The target is uracil-DNA glycosylase from Bacillota.

Target sequence: MRSKTERVICGTCQYWTGTRVPCFDNKGVPKVDIIDDFGQCENINSKFIDKKRKNENKCKYHSKWTELL

Starting binder: MNELIILLRLLAQRGSPMVKAHAQDLLKKIKKMSKKEIVRLIRRFIKVVRKHAKHSKEMQRLARMLERAAKAFEKAN

Predicted structure:
Amino acid sequence: MRSKTERVICGTCQYWTGTRVPCFDNKGVPKVDIIDDFGQCENINSKFIDKKRKNENKCKYHSKWTELL
Amino acid sequence: MNELIILLRLLAQRGSPMVKAHAQDLLKKIKKMSKKEIVRLIRRFIKVVRKHAKHSKEMQRLARMLERAAKAFEKAN
Repeated sequence: MRSKTERVICGTCQYWTGTRVPCFDNKGVPKVDIIDDFGQCENINSKFIDKKRKNENKCKYHSKWTELL
Repeated sequence: MNELIILLRLLAQRGSPMVKAHAQDLLKKIKKMSKKEIVRLIRRFIKVVRKHAKHSKEMQRLARMLERAAKAFEKAN
């Protein structure tokens, strides 16, 4: 799944362990290719710690993955 | 408290990106947190450190030191 880097989902979160790759679309706009459907959450502040999370799941403790800054 | 802060600084310097991110966030907040919340988050953080320490004896040692420091902190007045 290709996503905007500003989307607030587990797939863009610093603490989501699923595979994703920073990229650019054909207009040069920054995007992220989110490869895994599920990844483990390692956010110590979240009730979802140690849970498998779908890449489009949301969490109030989202922290943007530093590779997308 | 001083030992926890020293260990968090080391983890922020030497840890994986996941460990660094948590250590930096904890350092920012720890002096404004209750003792109960500090112990709770540090115990969760220790699990994260150990998960990312599989091939590093140094990181395994830092995790053990962090656990001992957390226990001492919890018992202190």

The complexes described here are computer models, so every structure and binding outcome is a prediction rather than a measurement.

What happens when the starting binder, the first parent, swaps L to I at position 26, L to K at 41 and F to L at 45? The modelled interface deteriorates sharply, and the variant finds no reliable placement. All three original side chains pack against target I44. Reshaping that greasy pocket and adding a charge probably spoils the fit, though no single swap can be blamed.

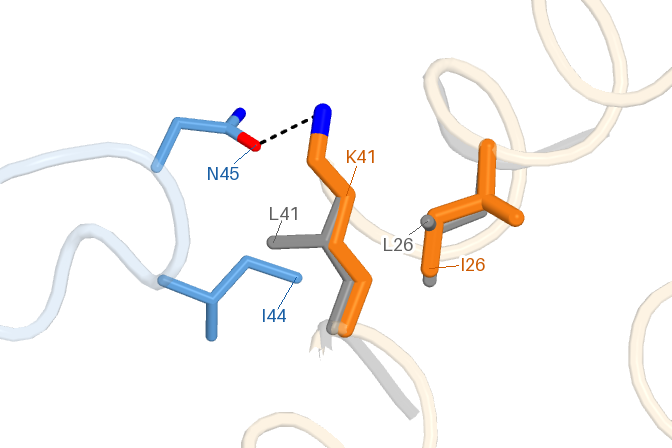
L to K at 41 and L to I at 26 are shown by target I44 and N45, with old side chains gray, new ones orange and target residues blue. Only one of the repeated predictions is pictured each time, with dashes for its possible hydrogen bonds; the text counts only contacts that most of the models share.

How does the parent fare with H to R at position 22, L to Y at 41 and R to Q at 44? It ranks far lower, with no dependable binding position. Binder H22, on helix 2, lay against target Y15, N43 and I44 and hydrogen-bonded to the E42 backbone. On helix 3, binder R44 bonded to the backbone of target I44 and S46. These swaps put both anchors at risk while enlarging residue 41.

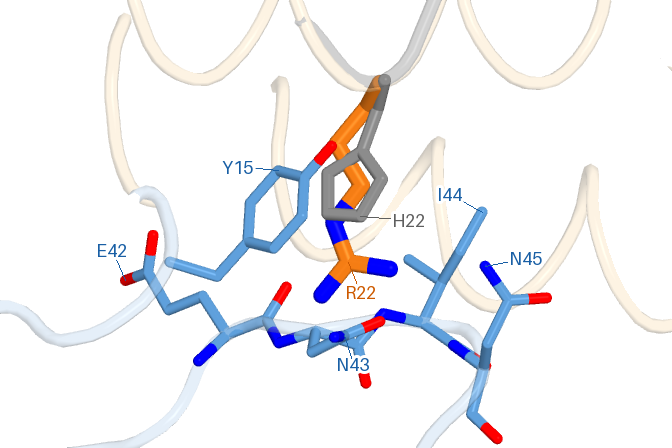
H to R at 22 is overlaid on the parent's pose by target Y15, E42 and I44.

What about P to Y at position 17, V to N at 48 and K to Y at 51? The predicted loss is large, and docking becomes uncertain. Binder P17 only grazed target Q14, V48 brushed E42 and I44, and K51 brushed Q40 and E42. Such faint contacts do not explain the result.

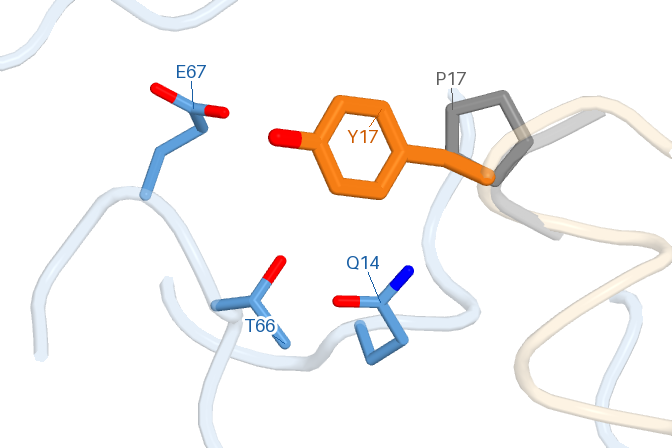
P to Y at 17 is overlaid on the parent's pose by target Q14, T66 and E67.

Where does a variant with M to F at position 18, R to K at 40 and K to E at 51 land? It is far inferior by the score and has no settled pose. Binder M18 rested on target Y15 and E42, where a rigid ring may fit poorly, while R40 hardly reached target I44. The new E51 could also be repelled by target E42.

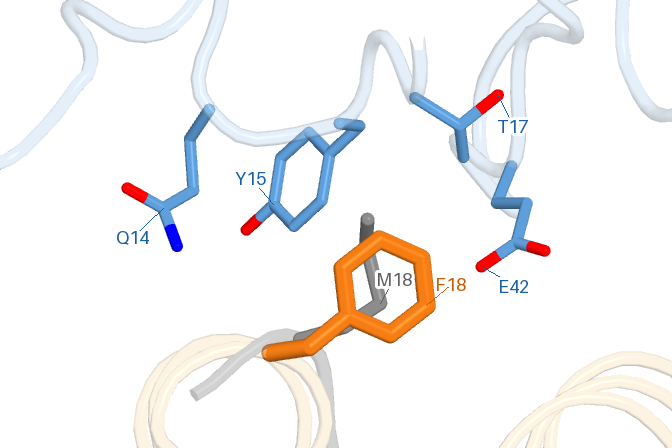
M to F at 18 is overlaid on the parent's pose by target Y15 and E42.

What comes of combining P to Y at position 17, M to F at 18 and R to Q at 44? This variant ranks much lower and cannot be placed with confidence. Two rings arrive beside target Q14 and Y15, and glutamine may be too short to keep arginine's backbone bonds. Either could be responsible.

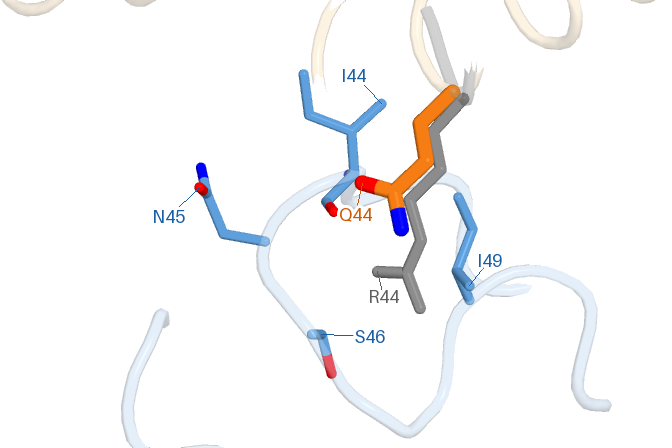
R to Q at 44 is overlaid on the parent's pose by target I44, S46 and I49.

What does K to N at position 71 do? The ranking is essentially unchanged, and the parent stays. Neither side chain at this helix 4 position makes lasting contact with the target.

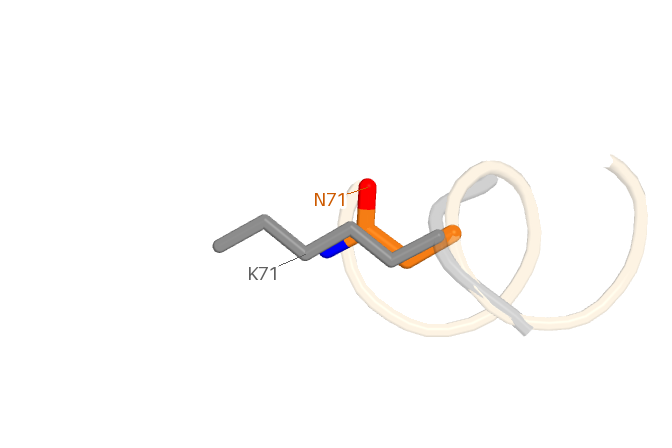
K to N at 71 is shown, with no target residue near enough to draw.

How does R to F at position 44 compare on its own? It brings a large predicted loss and no trustworthy pose. Binder R44 both packed on target I44 and I49 and bonded to the backbone of that loop. Phenylalanine offers a greasy surface but no side-chain hydrogen bonds, suggesting that packing alone is insufficient here.

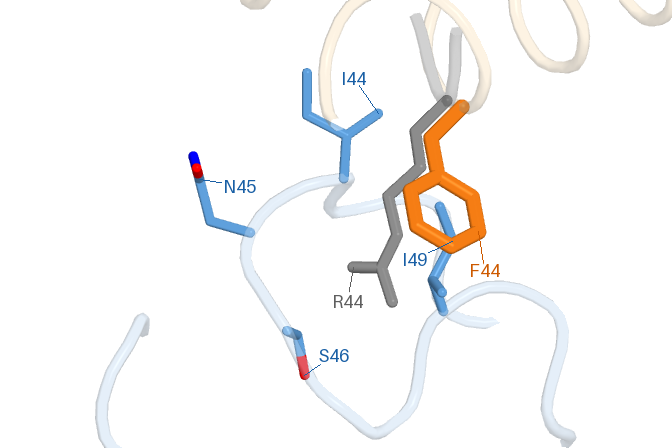
R to F at 44 is shown by target I44, S46 and I49.

And F to V at position 45? The modelled interface deteriorates badly, leaving the binder's position uncertain. Binder F45 leaned on target I44 from helix 3. Valine is also hydrophobic but much smaller, so it probably leaves a gap.

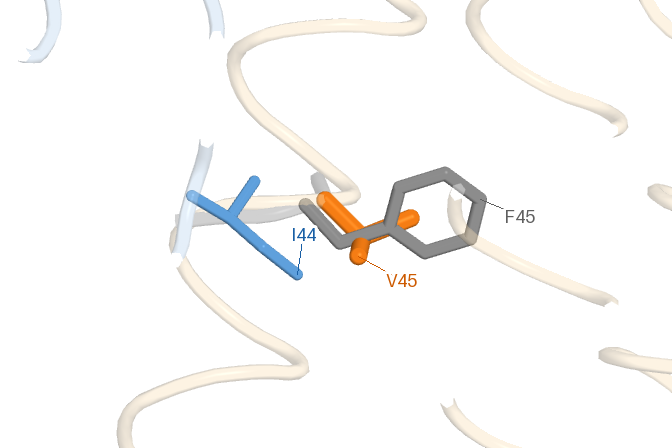
F to V at 45 is shown by target I44.

What follows from H to W at position 22? The variant is far inferior by the score and lacks a convincing pose. Binder H22 fitted among target Y15, N43 and I44 while bonding to the E42 backbone. The larger double ring likely cannot fit there and keep that bond.

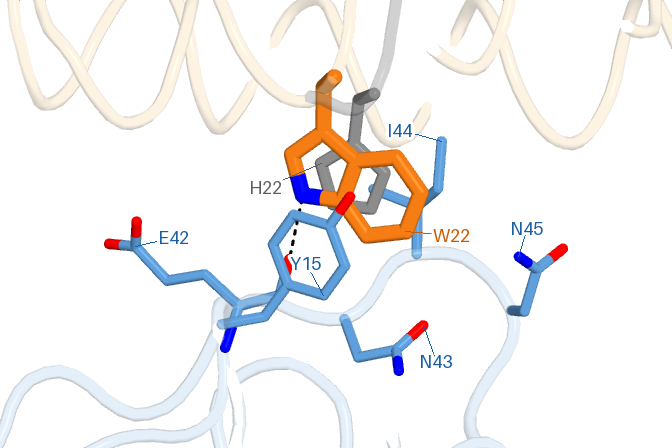
H to W at 22 is shown by target Y15, E42, N43 and I44.

What results from M to I at position 18, H to N at 22 and A to G at 53? The modelled interface improves, and this variant becomes the parent. Binder N22 keeps the bond to the target E42 backbone and adds one to that of I44, plausibly because its compact amide can both donate and accept. Binder I18 retains target E42 but leaves Y15, and residue 53 stays out of contact. Elsewhere, the binder's A21 backbone bonds to target Y15, and its D25 and K29 bond to target N45, while H52 loses its bond to E42. N22 is an appealing explanation, but it is not tested alone.

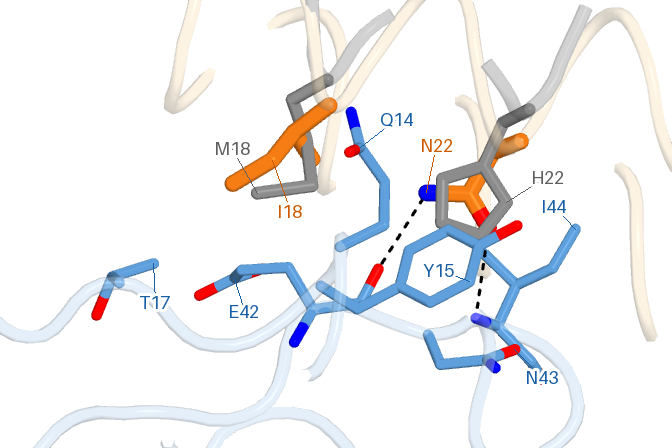
H to N at 22 and M to I at 18 are shown by target Y15, E42 and I44.

How does this parent respond to I to F at position 18, K to V at 29 and F to E at 45? It ranks far lower, with no reliable placement. Valine cannot reproduce the bond from binder K29 to target N45, and glutamate brings a charge to greasy target I44. The ring at 18 may also crowd target E42.

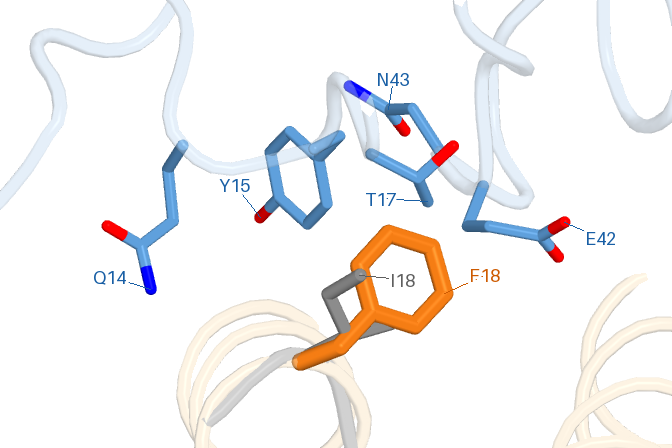
I to F at 18 is overlaid on the parent's pose by target Y15 and E42.

What is the effect of K to T at position 29, I to T at 42 and H to P at 52? There is a predicted loss. Binder T29 no longer reaches target N45, and P52, which may disturb helix 3, gives up the packing on target E42. Binder residue 42 makes no steady contact either way. Binder D25 also shifts its bond from target N45 to Y15, which loses its bond to the binder's A21 backbone.

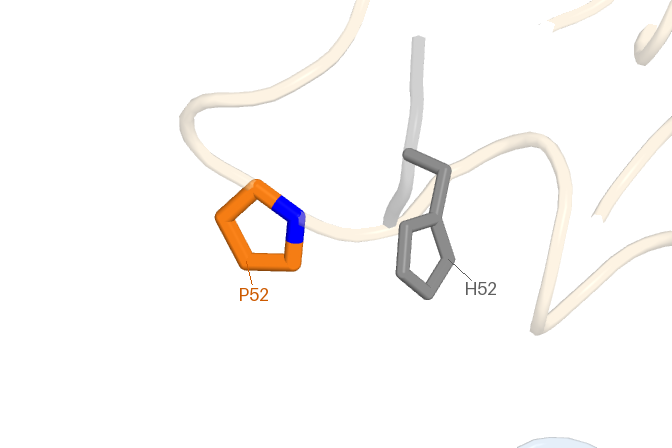
H to P at 52 is shown with the parent overlaid on the variant's pose and no target residue near enough to draw.

What about I to Y at position 18, R to W at 44 and F to V at 45? The ranking falls steeply, and no clear pose emerges. Valine at 45 was already costly alone, and tryptophan probably cannot recreate arginine's bonds to the target loop. The tyrosine's effect cannot be separated from these.

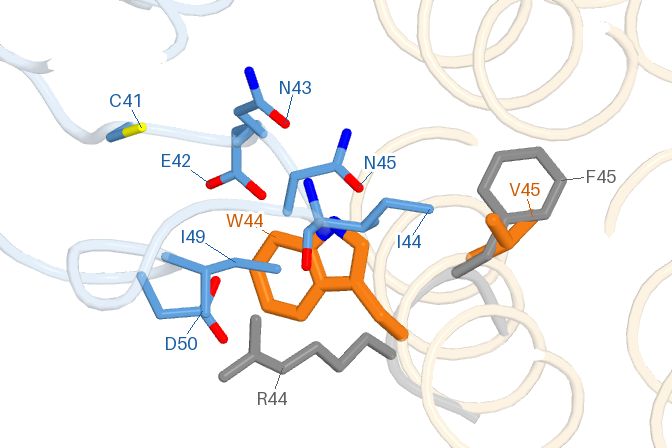
R to W at 44 and F to V at 45 are overlaid on the parent's pose by target I44 and I49.

How do D to S at position 25, K to R at 47 and K to R at 75 fare? The variant is superior by the score, so all three swaps carry forward. Binder S25 keeps the hydrogen bond to target N45 without a charge. On helix 3, R47 forms a salt bridge with target D50 that lysine did not, perhaps through its longer reach. Binder residue 75 remains off the interface. The bridge may help, but the credit belongs to the group.

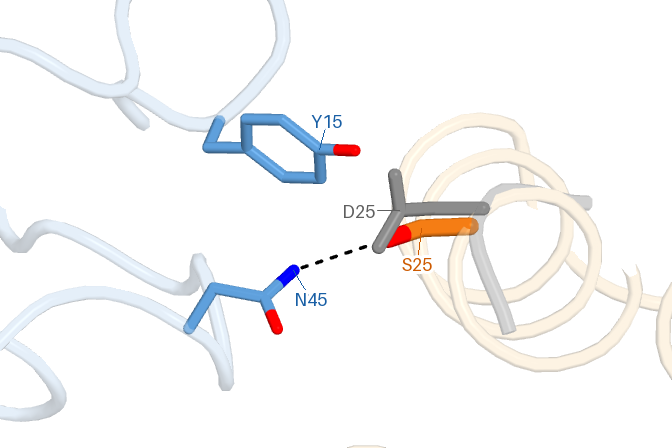
D to S at 25 is shown by target Y15 and N45.

What happens with L to V at position 41, V to A at 48 and K to F at 51? The predicted loss is large, and the pose becomes unreliable. In this parent, binder K51 hydrogen-bonds to target Q40 and forms a salt bridge with E42, neither of which phenylalanine can do. Shrinking binder residues 41 and 48 probably also loosens the packing around target I44.

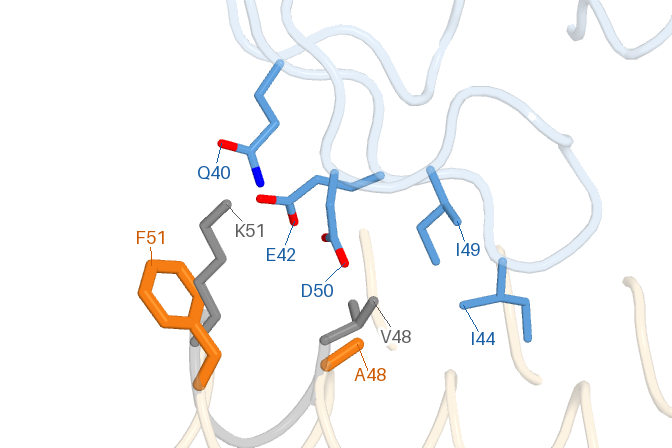
K to F at 51 and V to A at 48 are shown by target Q40, E42 and I44.

Where do L to W at position 26, F to Y at 45 and H to Y at 52 leave the design? It ranks far lower. Binder W26 and Y45 still pack on target I44, and Y52 even adds a hydrogen bond to target E42. However, binder S25 loses its bond to target N45, and K51 stops packing on E42. The extra bulk may displace neighbours, though the contacts only partly explain so large a drop.

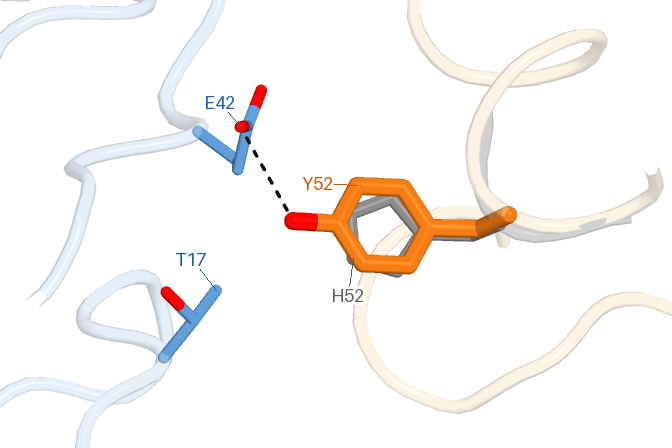
H to Y at 52 is shown by target T17 and E42.

What if I to M at position 18, N to H at 22 and S to D at 25 restore the starting residues? The modelled interface deteriorates greatly. Binder H22 lacks asparagine's bond to the target I44 backbone, and D25 only skims target Y15 and N45. The binder also loses its A21 bond to Y15, F45 packing on I44 and K51 bond to Q40. New contacts, including binder M18 with target Y15 and H52 bonding to E42, do not compensate. The parent's trio therefore seems to matter as a set.

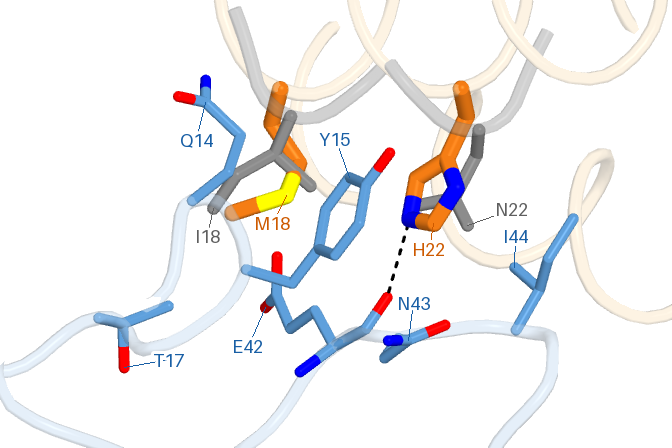
N to H at 22 and I to M at 18 are shown by target Y15, E42 and I44.

What does H to L at position 52 do? It yields a predicted gain and is kept. Like histidine, binder L52 packs on target E42, presumably against its carbon stem. Binder V48 now packs there too, I18 moves from E42 to target Y15, and K51 adds a salt bridge with target D50. Leucine's shape may let these neighbours settle more favorably.

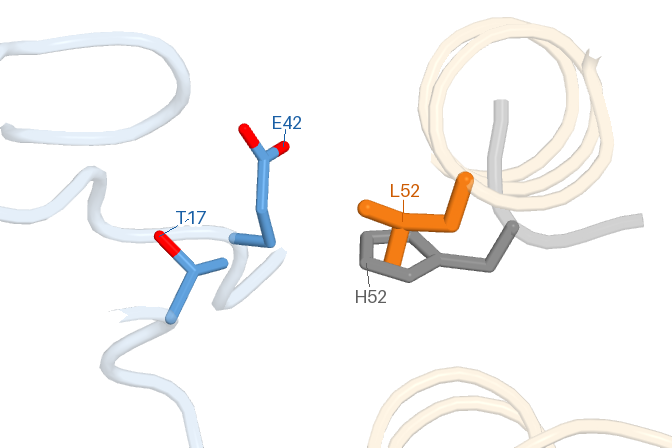
H to L at 52 is shown by target T17 and E42.

This variant is the best overall, ranking far above the start with a confidently modelled interface. It carries I18, N22, S25, R47, L52, G53 and R75.

Final binder: MNELIILLRLLAQRGSPIVKANAQSLLKKIKKMSKKEIVRLIRRFIRVVRKLGKHSKEMQRLARMLERAAKAFERAN

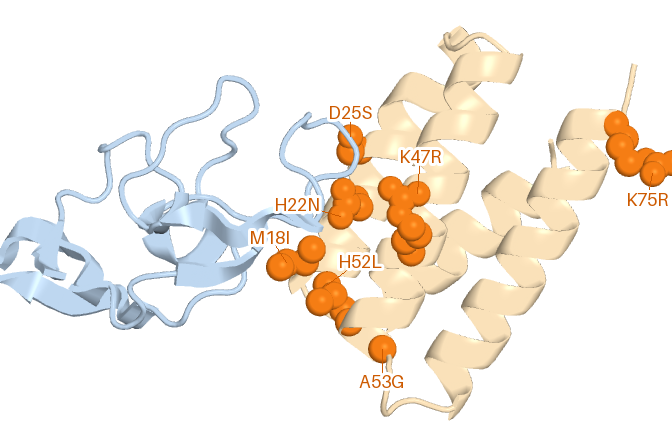
The final complex shows the target in pale blue, the binder in pale orange and side chains changed from the start as orange spheres.

The predictions favor a binder that surrounds target I44 with hydrophobic L26, L41 and F45, and grips the neighbouring backbone with a compact amide at 22 and arginine at 44. Binder I18 and A21 cover target Y15, while S25 and K29 supply hydrogen bonds to target N45. Positive side chains at binder 47 and 51 suit target D50, with K51 also reaching Q40 and E42, and aliphatic V48 and L52 pack on E42.

The clearest things to avoid, each a predicted loss alone, are tryptophan at binder 22, phenylalanine at 44 and valine at 45. Combined swaps also argue, less certainly, against rings at 18, added bulk or charge around target I44, proline at 52, and giving up the lysines at 29 and 51.